# Shaping a minibinder against a DNA repair methyltransferase

The target is methylated-DNA--[protein]-cysteine S-methyltransferase from Eubacteriales, or possibly one domain of it.

Target sequence: METMIQELIKKNIPYTIDLTLPAAIELTQYFRGRRHNFTVPVDIQGTKFQLQVWNALRDIPYGQTASYKDIALRIGRPNSFRAVGQACGANPVPIIIPCHRVLTSDGRLGGFSSGIEKKIALLNLEGYLA

Starting minibinder: SFEEEEKKLREEFVKALKDVLKAFGALDENGKIVVKEEIKEELKYKLFQKFIEFLWDVFEQHNKGKLSDKDYVKAQRVLEEPFEKFLSKI

Folding the sequences together gives this model.
């Protein structure tokens, strides 16, 4: 039991969330349409490239979008938009890090099979798709 | 009535939180929350993931027109109250 728990803790090195109750309160406010910006600190771990992508996502305003190409350009890696998409999919704290606000350059929602309905719902909540 | 749905939601969510605590060995034989320091962050994250899971389901029901705006707020409070209570004991 303890050895298995210790193994899970060690495998959780890629990310750490320090404040769960404030984050839960802010997410509830977000789902009510009353919160547009998150103030909770986010201490996540990842590769240098992942951290660059995730930090750039945080700058996309509520109700707005950016393309994968836009993000690749912003982080100084203009030829890496496919890898940007992979980093968006690896986001450990969706919504708070707004990976749902990234679209293809032609404005399509992207091809993520398991996440497209959630992405549509979040963009509708934010007033983008209305 | 929504009062029965509200009670069922609370019971399901509280059970889900207790199941997470049991999986981490964070309940003693009397059901008291006892948490070792080294597992606190992972335990809090797993409880948070459960909260998101239920919050998302409530949001989806509201989006589909299955919950009034008033009942949506009540459903969210049903999740927030026990979540805060469980976290306060960790």
């Amino acid at each position: 039991m303890e050895t298995m728990i210790q193994e899970l803790i060690k495998k959780n090195i890629p990310y750490t969330i320090d404040l769960t109750l404030p984050a839960a309160i802010e997410l509830t406010q977000y789902f009510r349409g009353r919160r547009h910006n998150f103030t909770v600190p986010v201490d996540i771990q990842g590769t240098k490239f992942q951290l660059q992508v995730w930090n750039a996502l945080r700058d996309i305003p509520y109700g707005q979008t950016a393309s994968y190409k836009d993000i690749a350009l912003r982080i100084g890696r203009p030829n890496s938009f496919r890898a940007v998409g992979q980093a968006c999919g690896a986001n450990p704290v969706p919504i708070i890090i707004p990976c749902h606000r990234v679209l293809t350059s032609d404005g399509r929602l992207g091809g993520f099979s398991s996440g497209i309905e959630k992405k549509i719902a979040l963009l509708n909540l934010e007033g983008y798709l209305a | 009535s929504f009062e029965e749905e509200e009670k069922k939601l609370r019971e399901e969510f509280v059970k889900a939180l207790k199941d997470v605590l049991k999986a981490f060995g964070a309940l003693d034989e009397n059901g008291k929350i006892v948490v070792k320091e080294e597992i606190k962050e992972e335990l809090k994250y797993k409880l948070f993931q459960k909260f998101i899971e239920f919050l998302w389901d409530v949001f989806e029901q509201h989006n589909k027109g299955k919950l009034s705006d008033k009942d949506y707020v009540k459903a969210q409070r049903v999740l927030e109250e026990p979540f805060e209570k469980f976290l306060s004991k960790i």

Every structure and binding outcome here is a computed prediction, not a laboratory measurement.

## The rim and the patch around target F31

The first mutant combines A16G in binder helix 1 with K50V in helix 2. Neither original residue touches the target steadily. Here is the prediction for this pair: binding is up. The new residues make no steady contacts either, so contacts do not explain the gain, although the binder shifts position. This mutant becomes the current lead.

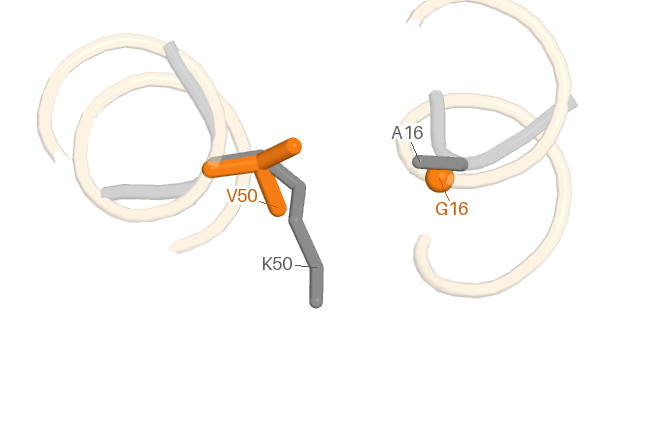
K50V and A16G, with no target residue near enough to draw; close-ups show old side chains in gray, new ones in orange and target residues in blue. In every panel, a dashed line is a polar contact in that particular model; the text goes by what most predictions agree on, which may be fewer bonds.

Next come W56Q and Q76E. Binder W56 rests against target F31, I95, K118 and L122, while Q76 in helix 3 touches target T28 and hydrogen-bonds to R32. The model expects binding to fall sharply. E76 forms a salt bridge with target R32, but Q56 loses F31 and L122. The bridge probably cannot repay the loss of a broad hydrophobic ring.

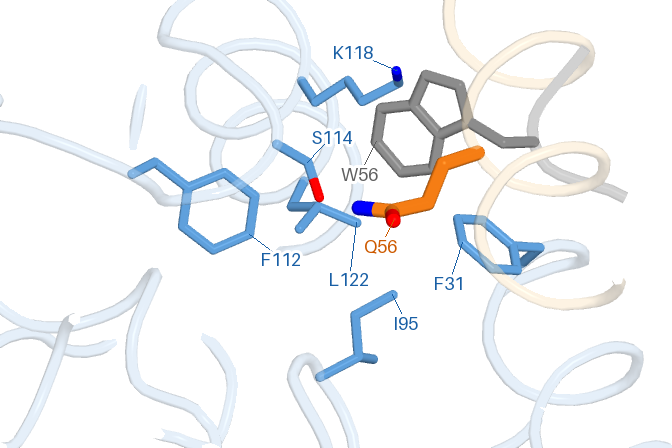
W56Q with target F31, I95, K118 and L122.

E42M changes a binder residue without steady contacts, and F59I replaces a ring lying against target F31, A121 and L125. This mutant should bind far less avidly than the current lead. M42 makes no steady contact, and I59 keeps only target F31. A short, branched side chain may suit position 59 poorly.

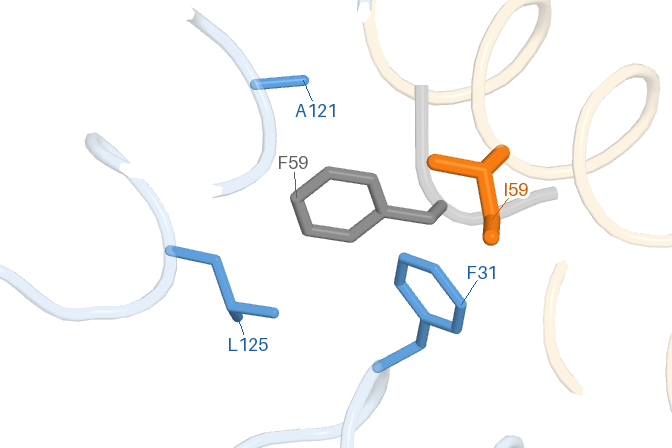
F59I with target F31, A121 and L125.

L55S and Y72I alter a leucine touching target L27 and F31 and a tyrosine hydrogen-bonded to the F31 backbone. With both in place, binding drops, per the model. S55 loses target L27, and I72 has no steady partner. Both likely leave this greasy patch less well covered, and the lead is unchanged.

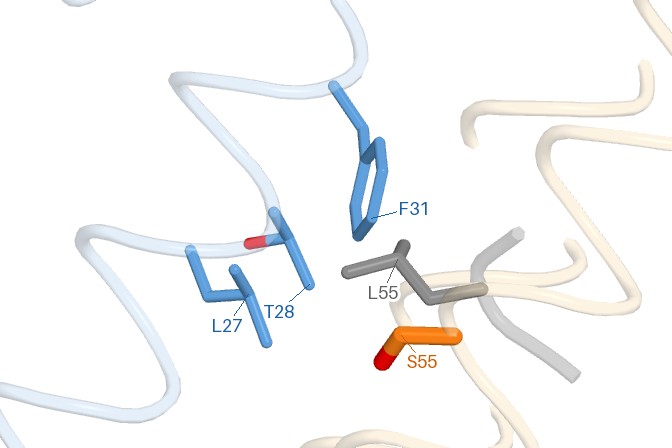
L55S with target L27, T28 and F31.

## The two ends of the helix 2 face

Y45F and Y72F each remove a hydroxyl. Binder Y45 touches target Y15, and Y72 hydrogen-bonds to the backbone of target F31. The prediction for this pair is that binding goes up. F45 spreads across target I13, Y15, T16 and I17, and F72 settles against F31. Nonpolar packing seems to outweigh the lost hydrogen bond, though neither substitution is tested alone. Both enter the current lead.

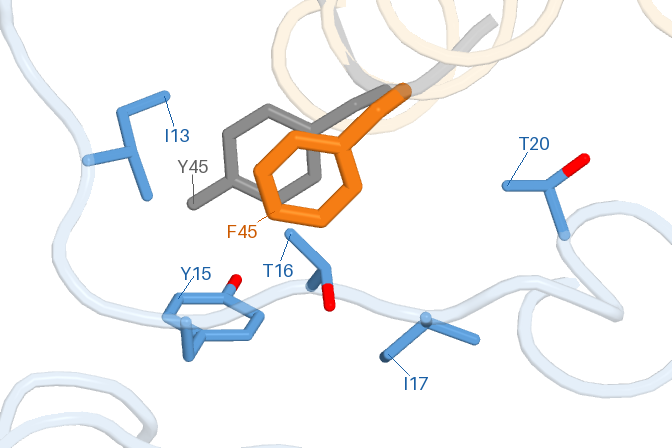
Y45F with target I13, Y15, T16 and I17, the old binder overlaid on the new pose.

F45A trims that new ring, while F59K replaces the one touching target F31, A121, L122 and L125. The model expects binding to rise. A45 only grazes target I13 and Y15, while K59 lies along F31 and hydrogen-bonds to its backbone. Binder K46 gains a hydrogen bond to the target I9 backbone, and F48 reaches target Y15.

Alanine may let the helix settle closer, and lysine offers reach and a donor that isoleucine lacks. Covering target A121 and L125 from position 59 is apparently dispensable. This mutant is now the current lead.

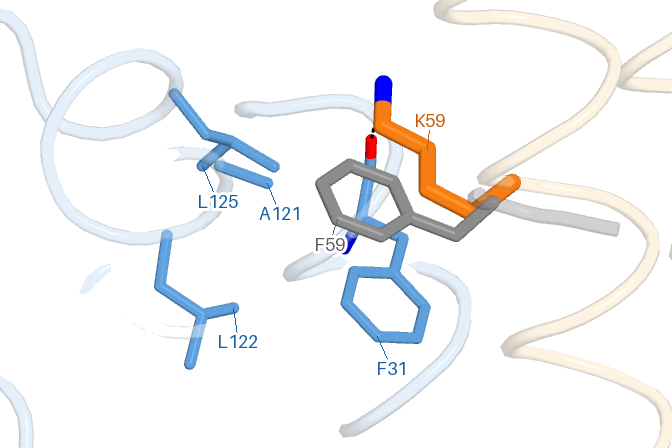
F59K with target F31, A121, L122 and L125.

A45F restores the ring where alanine skims target I13 and Y15, and I52L reshapes a contact with target L27. This mutant should bind much less avidly than the current lead. F45 touches target I13 and I17, but binder K46 loses its backbone hydrogen bond and L52 barely reaches target L27. Since an earlier lead tolerated F45, the cost may lie with L52 or with the ring's changed surroundings.

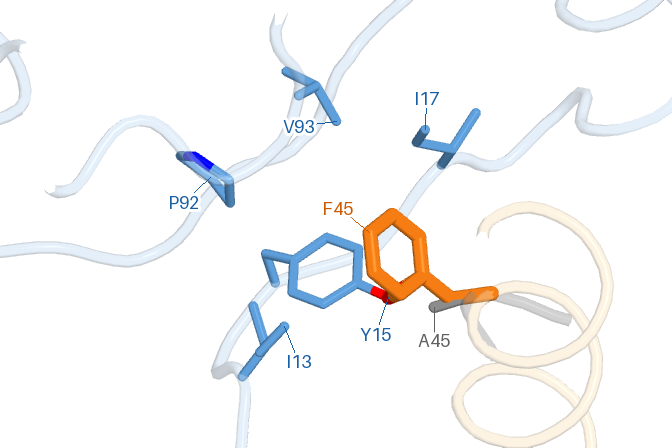
A45F with target I13, Y15, I17 and P92.

## The middle of helix 2

E41I changes a residue touching target T16. It comes with F48L, at a ring nestled among target Y15, I17, T20, A23, A24, L27 and I96. Modelled binding drops. I41 keeps its contact, but L48 loses target Y15, L27 and I96, suggesting that leucine is too small for this pocket.

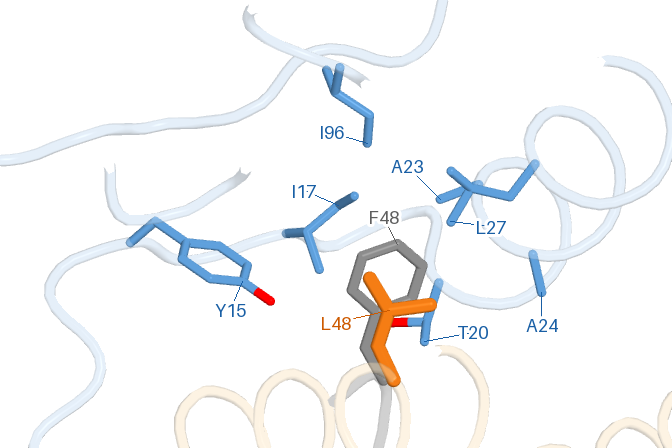
F48L with target Y15, I17, T20, A23, A24, L27 and I96.

G16D replaces a glycine now grazing target I5. Its partner, Q49V, replaces a glutamine that touches target L8 and I13 and hydrogen-bonds to Y15. Here is the model's call: binding is far down. No reliable placement emerges, so new contacts cannot be read. Valine cannot make glutamine's hydrogen bond, and aspartate may be unwelcome near target I5.

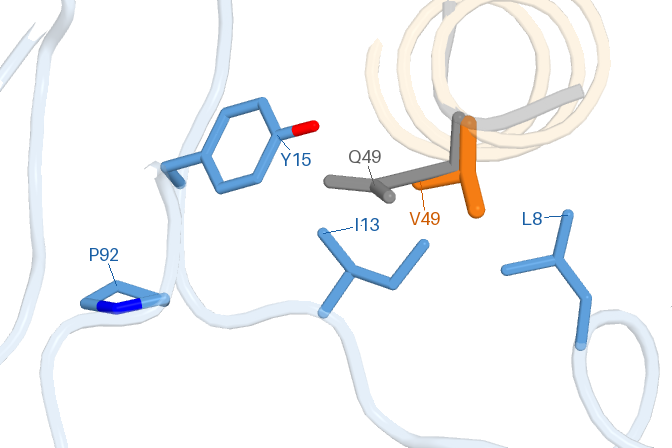
Q49V with target L8, I13, Y15 and P92, the mutant overlaid on the earlier pose.

F51M and L55M alter neighbours that together cover target A24, L27, T28 and F31. The model expects binding to fall steeply. M55 keeps leucine's partners, but M51 loses target T28, and binder F48 slips off target T20, A24 and L27. Flexible methionines may support the central packing less well.

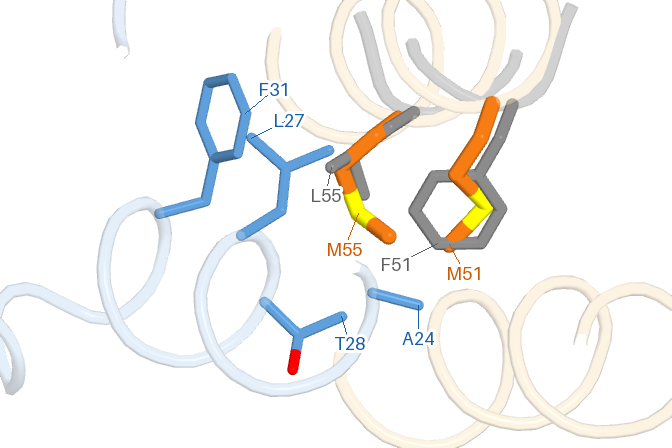
L55M and F51M with target A24, L27, T28 and F31.

Q49L replaces the glutamine bonded to target Y15, and L55A shortens the leucine on target L27, T28 and F31. This mutant should bind far less avidly than the current lead. The model cannot place it with confidence. Losing a polar anchor and hydrophobic bulk together is a plausible cause.

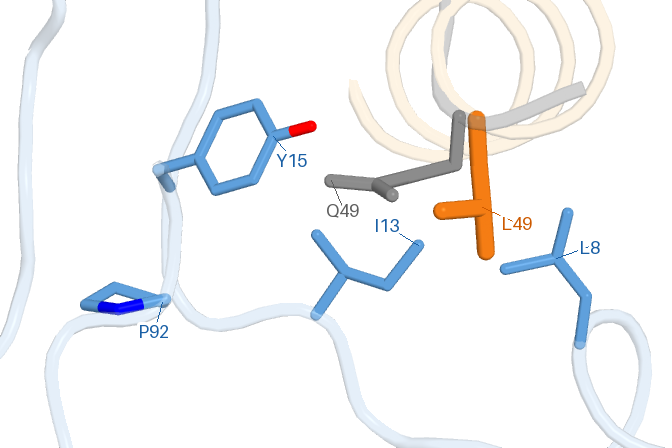
Q49L with target L8, I13, Y15 and P92, the mutant overlaid on the earlier pose.

## The target's N-terminal helix and nearby loop

V50A and F54V both shrink side chains. Binder V50 now sits against target I5 and L8, and F54 against target M1. With the pair, predicted binding drops. V54 still touches M1, but A50 only brushes M4, I5 and L8, so looser packing on this target helix is a likely reason.

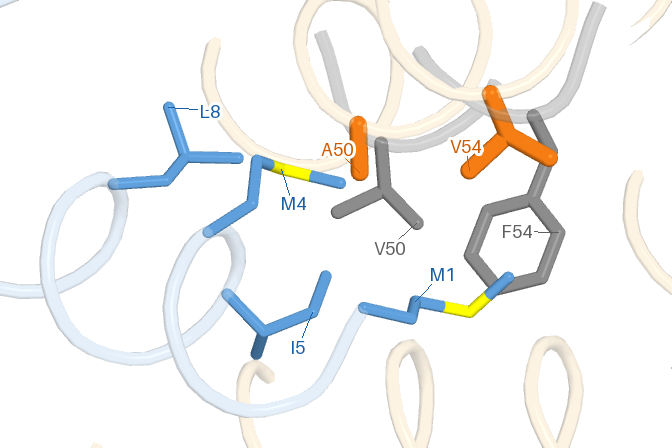
V50A and F54V with target M1, M4, I5 and L8.

A45I enlarges the alanine beside target I13 and Y15, while F48Y adds a hydroxyl to the ring in the pocket lined by target I17, L27 and I96. The call here is that predicted binding is far down. No dependable pose results. A buried hydroxyl could be costly in this largely nonpolar pocket, and isoleucine could crowd the target loop.

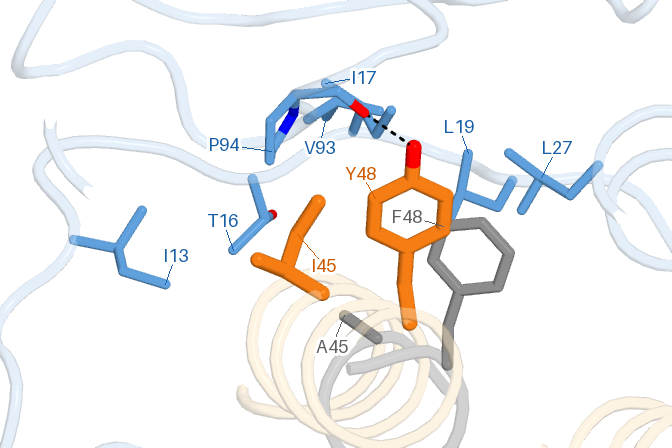
F48Y and A45I with target I13, T16, I17, L27 and P94.

Q49L returns with F54M, changing the residues that meet target Y15 and M1, respectively. The model expects binding to fall a long way. M54 keeps target M1 and L49 keeps L8 and I13, but both L49 and binder F48 lose target Y15. Glutamine's hydrogen bond may help hold this region together.

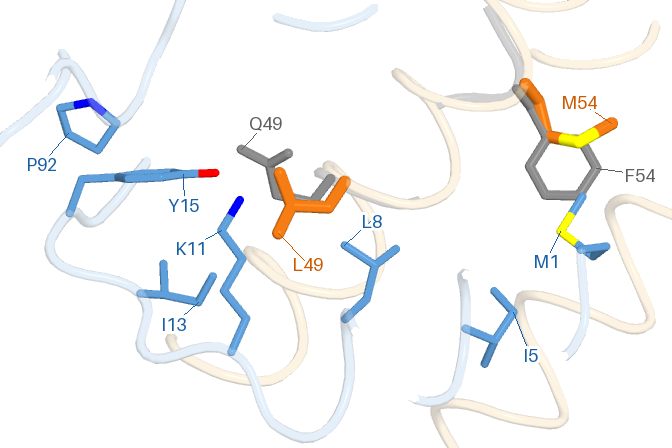
Q49L and F54M with target M1, L8, I13 and Y15.

Q49S shortens that glutamine, and F72Y returns a hydroxyl to the ring touching target F31 and R32. This mutant should bind much less avidly than the current lead. Its placement is uncertain. Earlier leads carried Y72, so suspicion falls more on serine, which is polar but probably too short to reach target Y15.

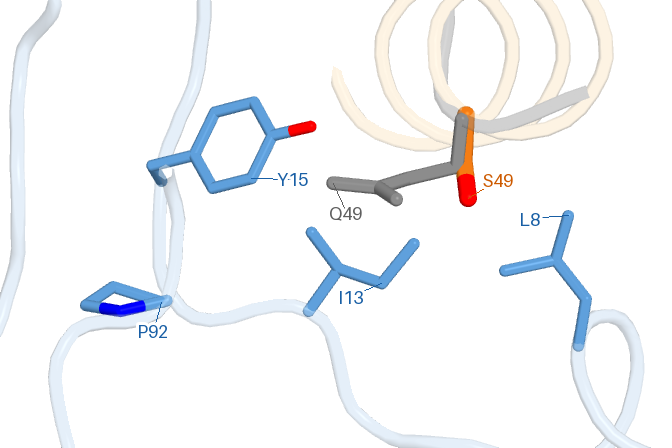
Q49S with target L8, I13, Y15 and P92, the mutant overlaid on the earlier pose.

F54M now accompanies E84D, altering contacts with target M1 and L21, respectively. Binding drops heavily, per the model. The binder adopts a different pose, with M54 grazing target L8 and D84 forming a salt bridge to target R32. That bridge seems a poor trade for the previous fit.

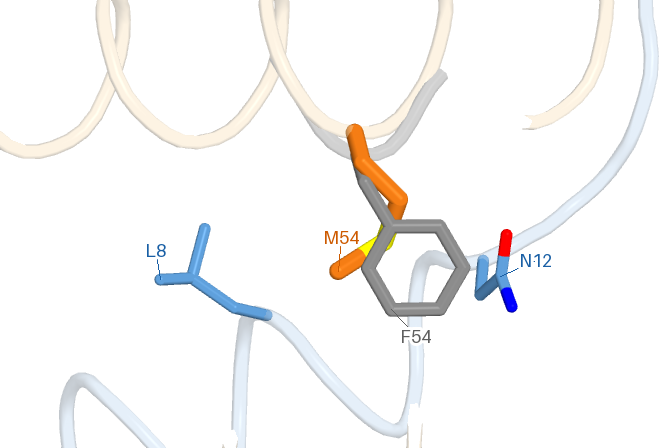
F54M with target L8 and N12, the old binder overlaid on the new pose.

F54T and D57P replace binder residues that respectively rest on and skim target M1. Here is the prediction: binding is sharply down. The model finds no convincing arrangement. Proline lacks the backbone hydrogen a helix needs and may distort helix 2, while threonine offers less nonpolar surface than phenylalanine.

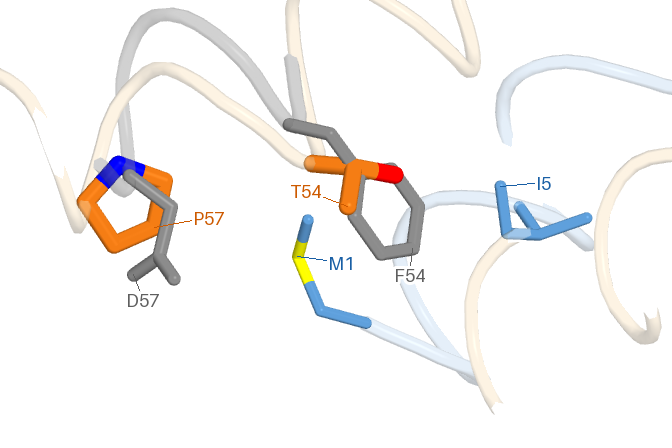
F54T and D57P with target M1 and I5, the mutant overlaid on the earlier pose.

## The whole interface

The best design is the lead established by F45A and F59K. Relative to the start, it carries A16G, Y45A, K50V, F59K and Y72F. It is predicted to bind far better, with a confidently modelled interface.

Final sequence: SFEEEEKKLREEFVKGLKDVLKAFGALDENGKIVVKEEIKEELKAKLFQVFIEFLWDVKEQHNKGKLSDKDFVKAQRVLEEPFEKFLSKI

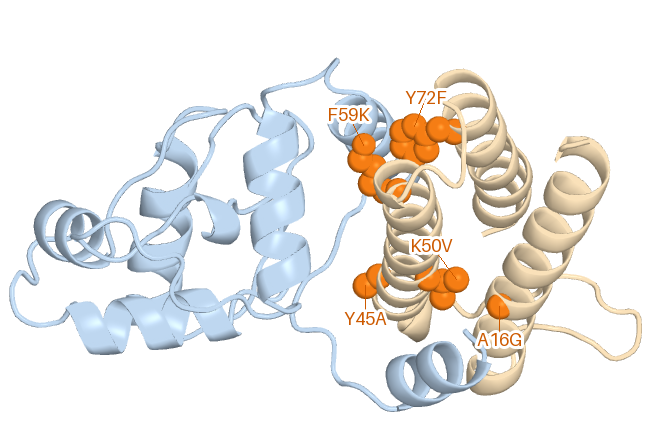
The final complex, with the target pale blue, the binder pale orange and side chains that differ from the start as orange spheres.

Because substitutions come in pairs, preferences at single positions are inferences. The predictions favor a hydrophobic face on binder helix 2: F48 filling the pocket around target I17, L27 and I96, with F51, I52 and L55 covering target A24 through F31. They favor a large aromatic at 56 to span target F31 and L122, and nonpolar bulk at 50 and 54 against the target's first helix.

Around this core, they favor a small residue at binder position 45, glutamine at 49 to bond with target Y15, and lysines at 46 and 59 to reach the target backbone. On binder helix 3, F72 covers target F31, Q76 and E80 hydrogen-bond around target T28 and R32, and F83 and L87 pack near target T20.

They disfavor shrinking the core side chains, swapping them for methionine, adding a hydroxyl at 48, replacing Q49 or putting proline in helix 2. Neither mutant that gains a salt bridge to target R32 improves predicted binding, so preserving the packing appears to matter more.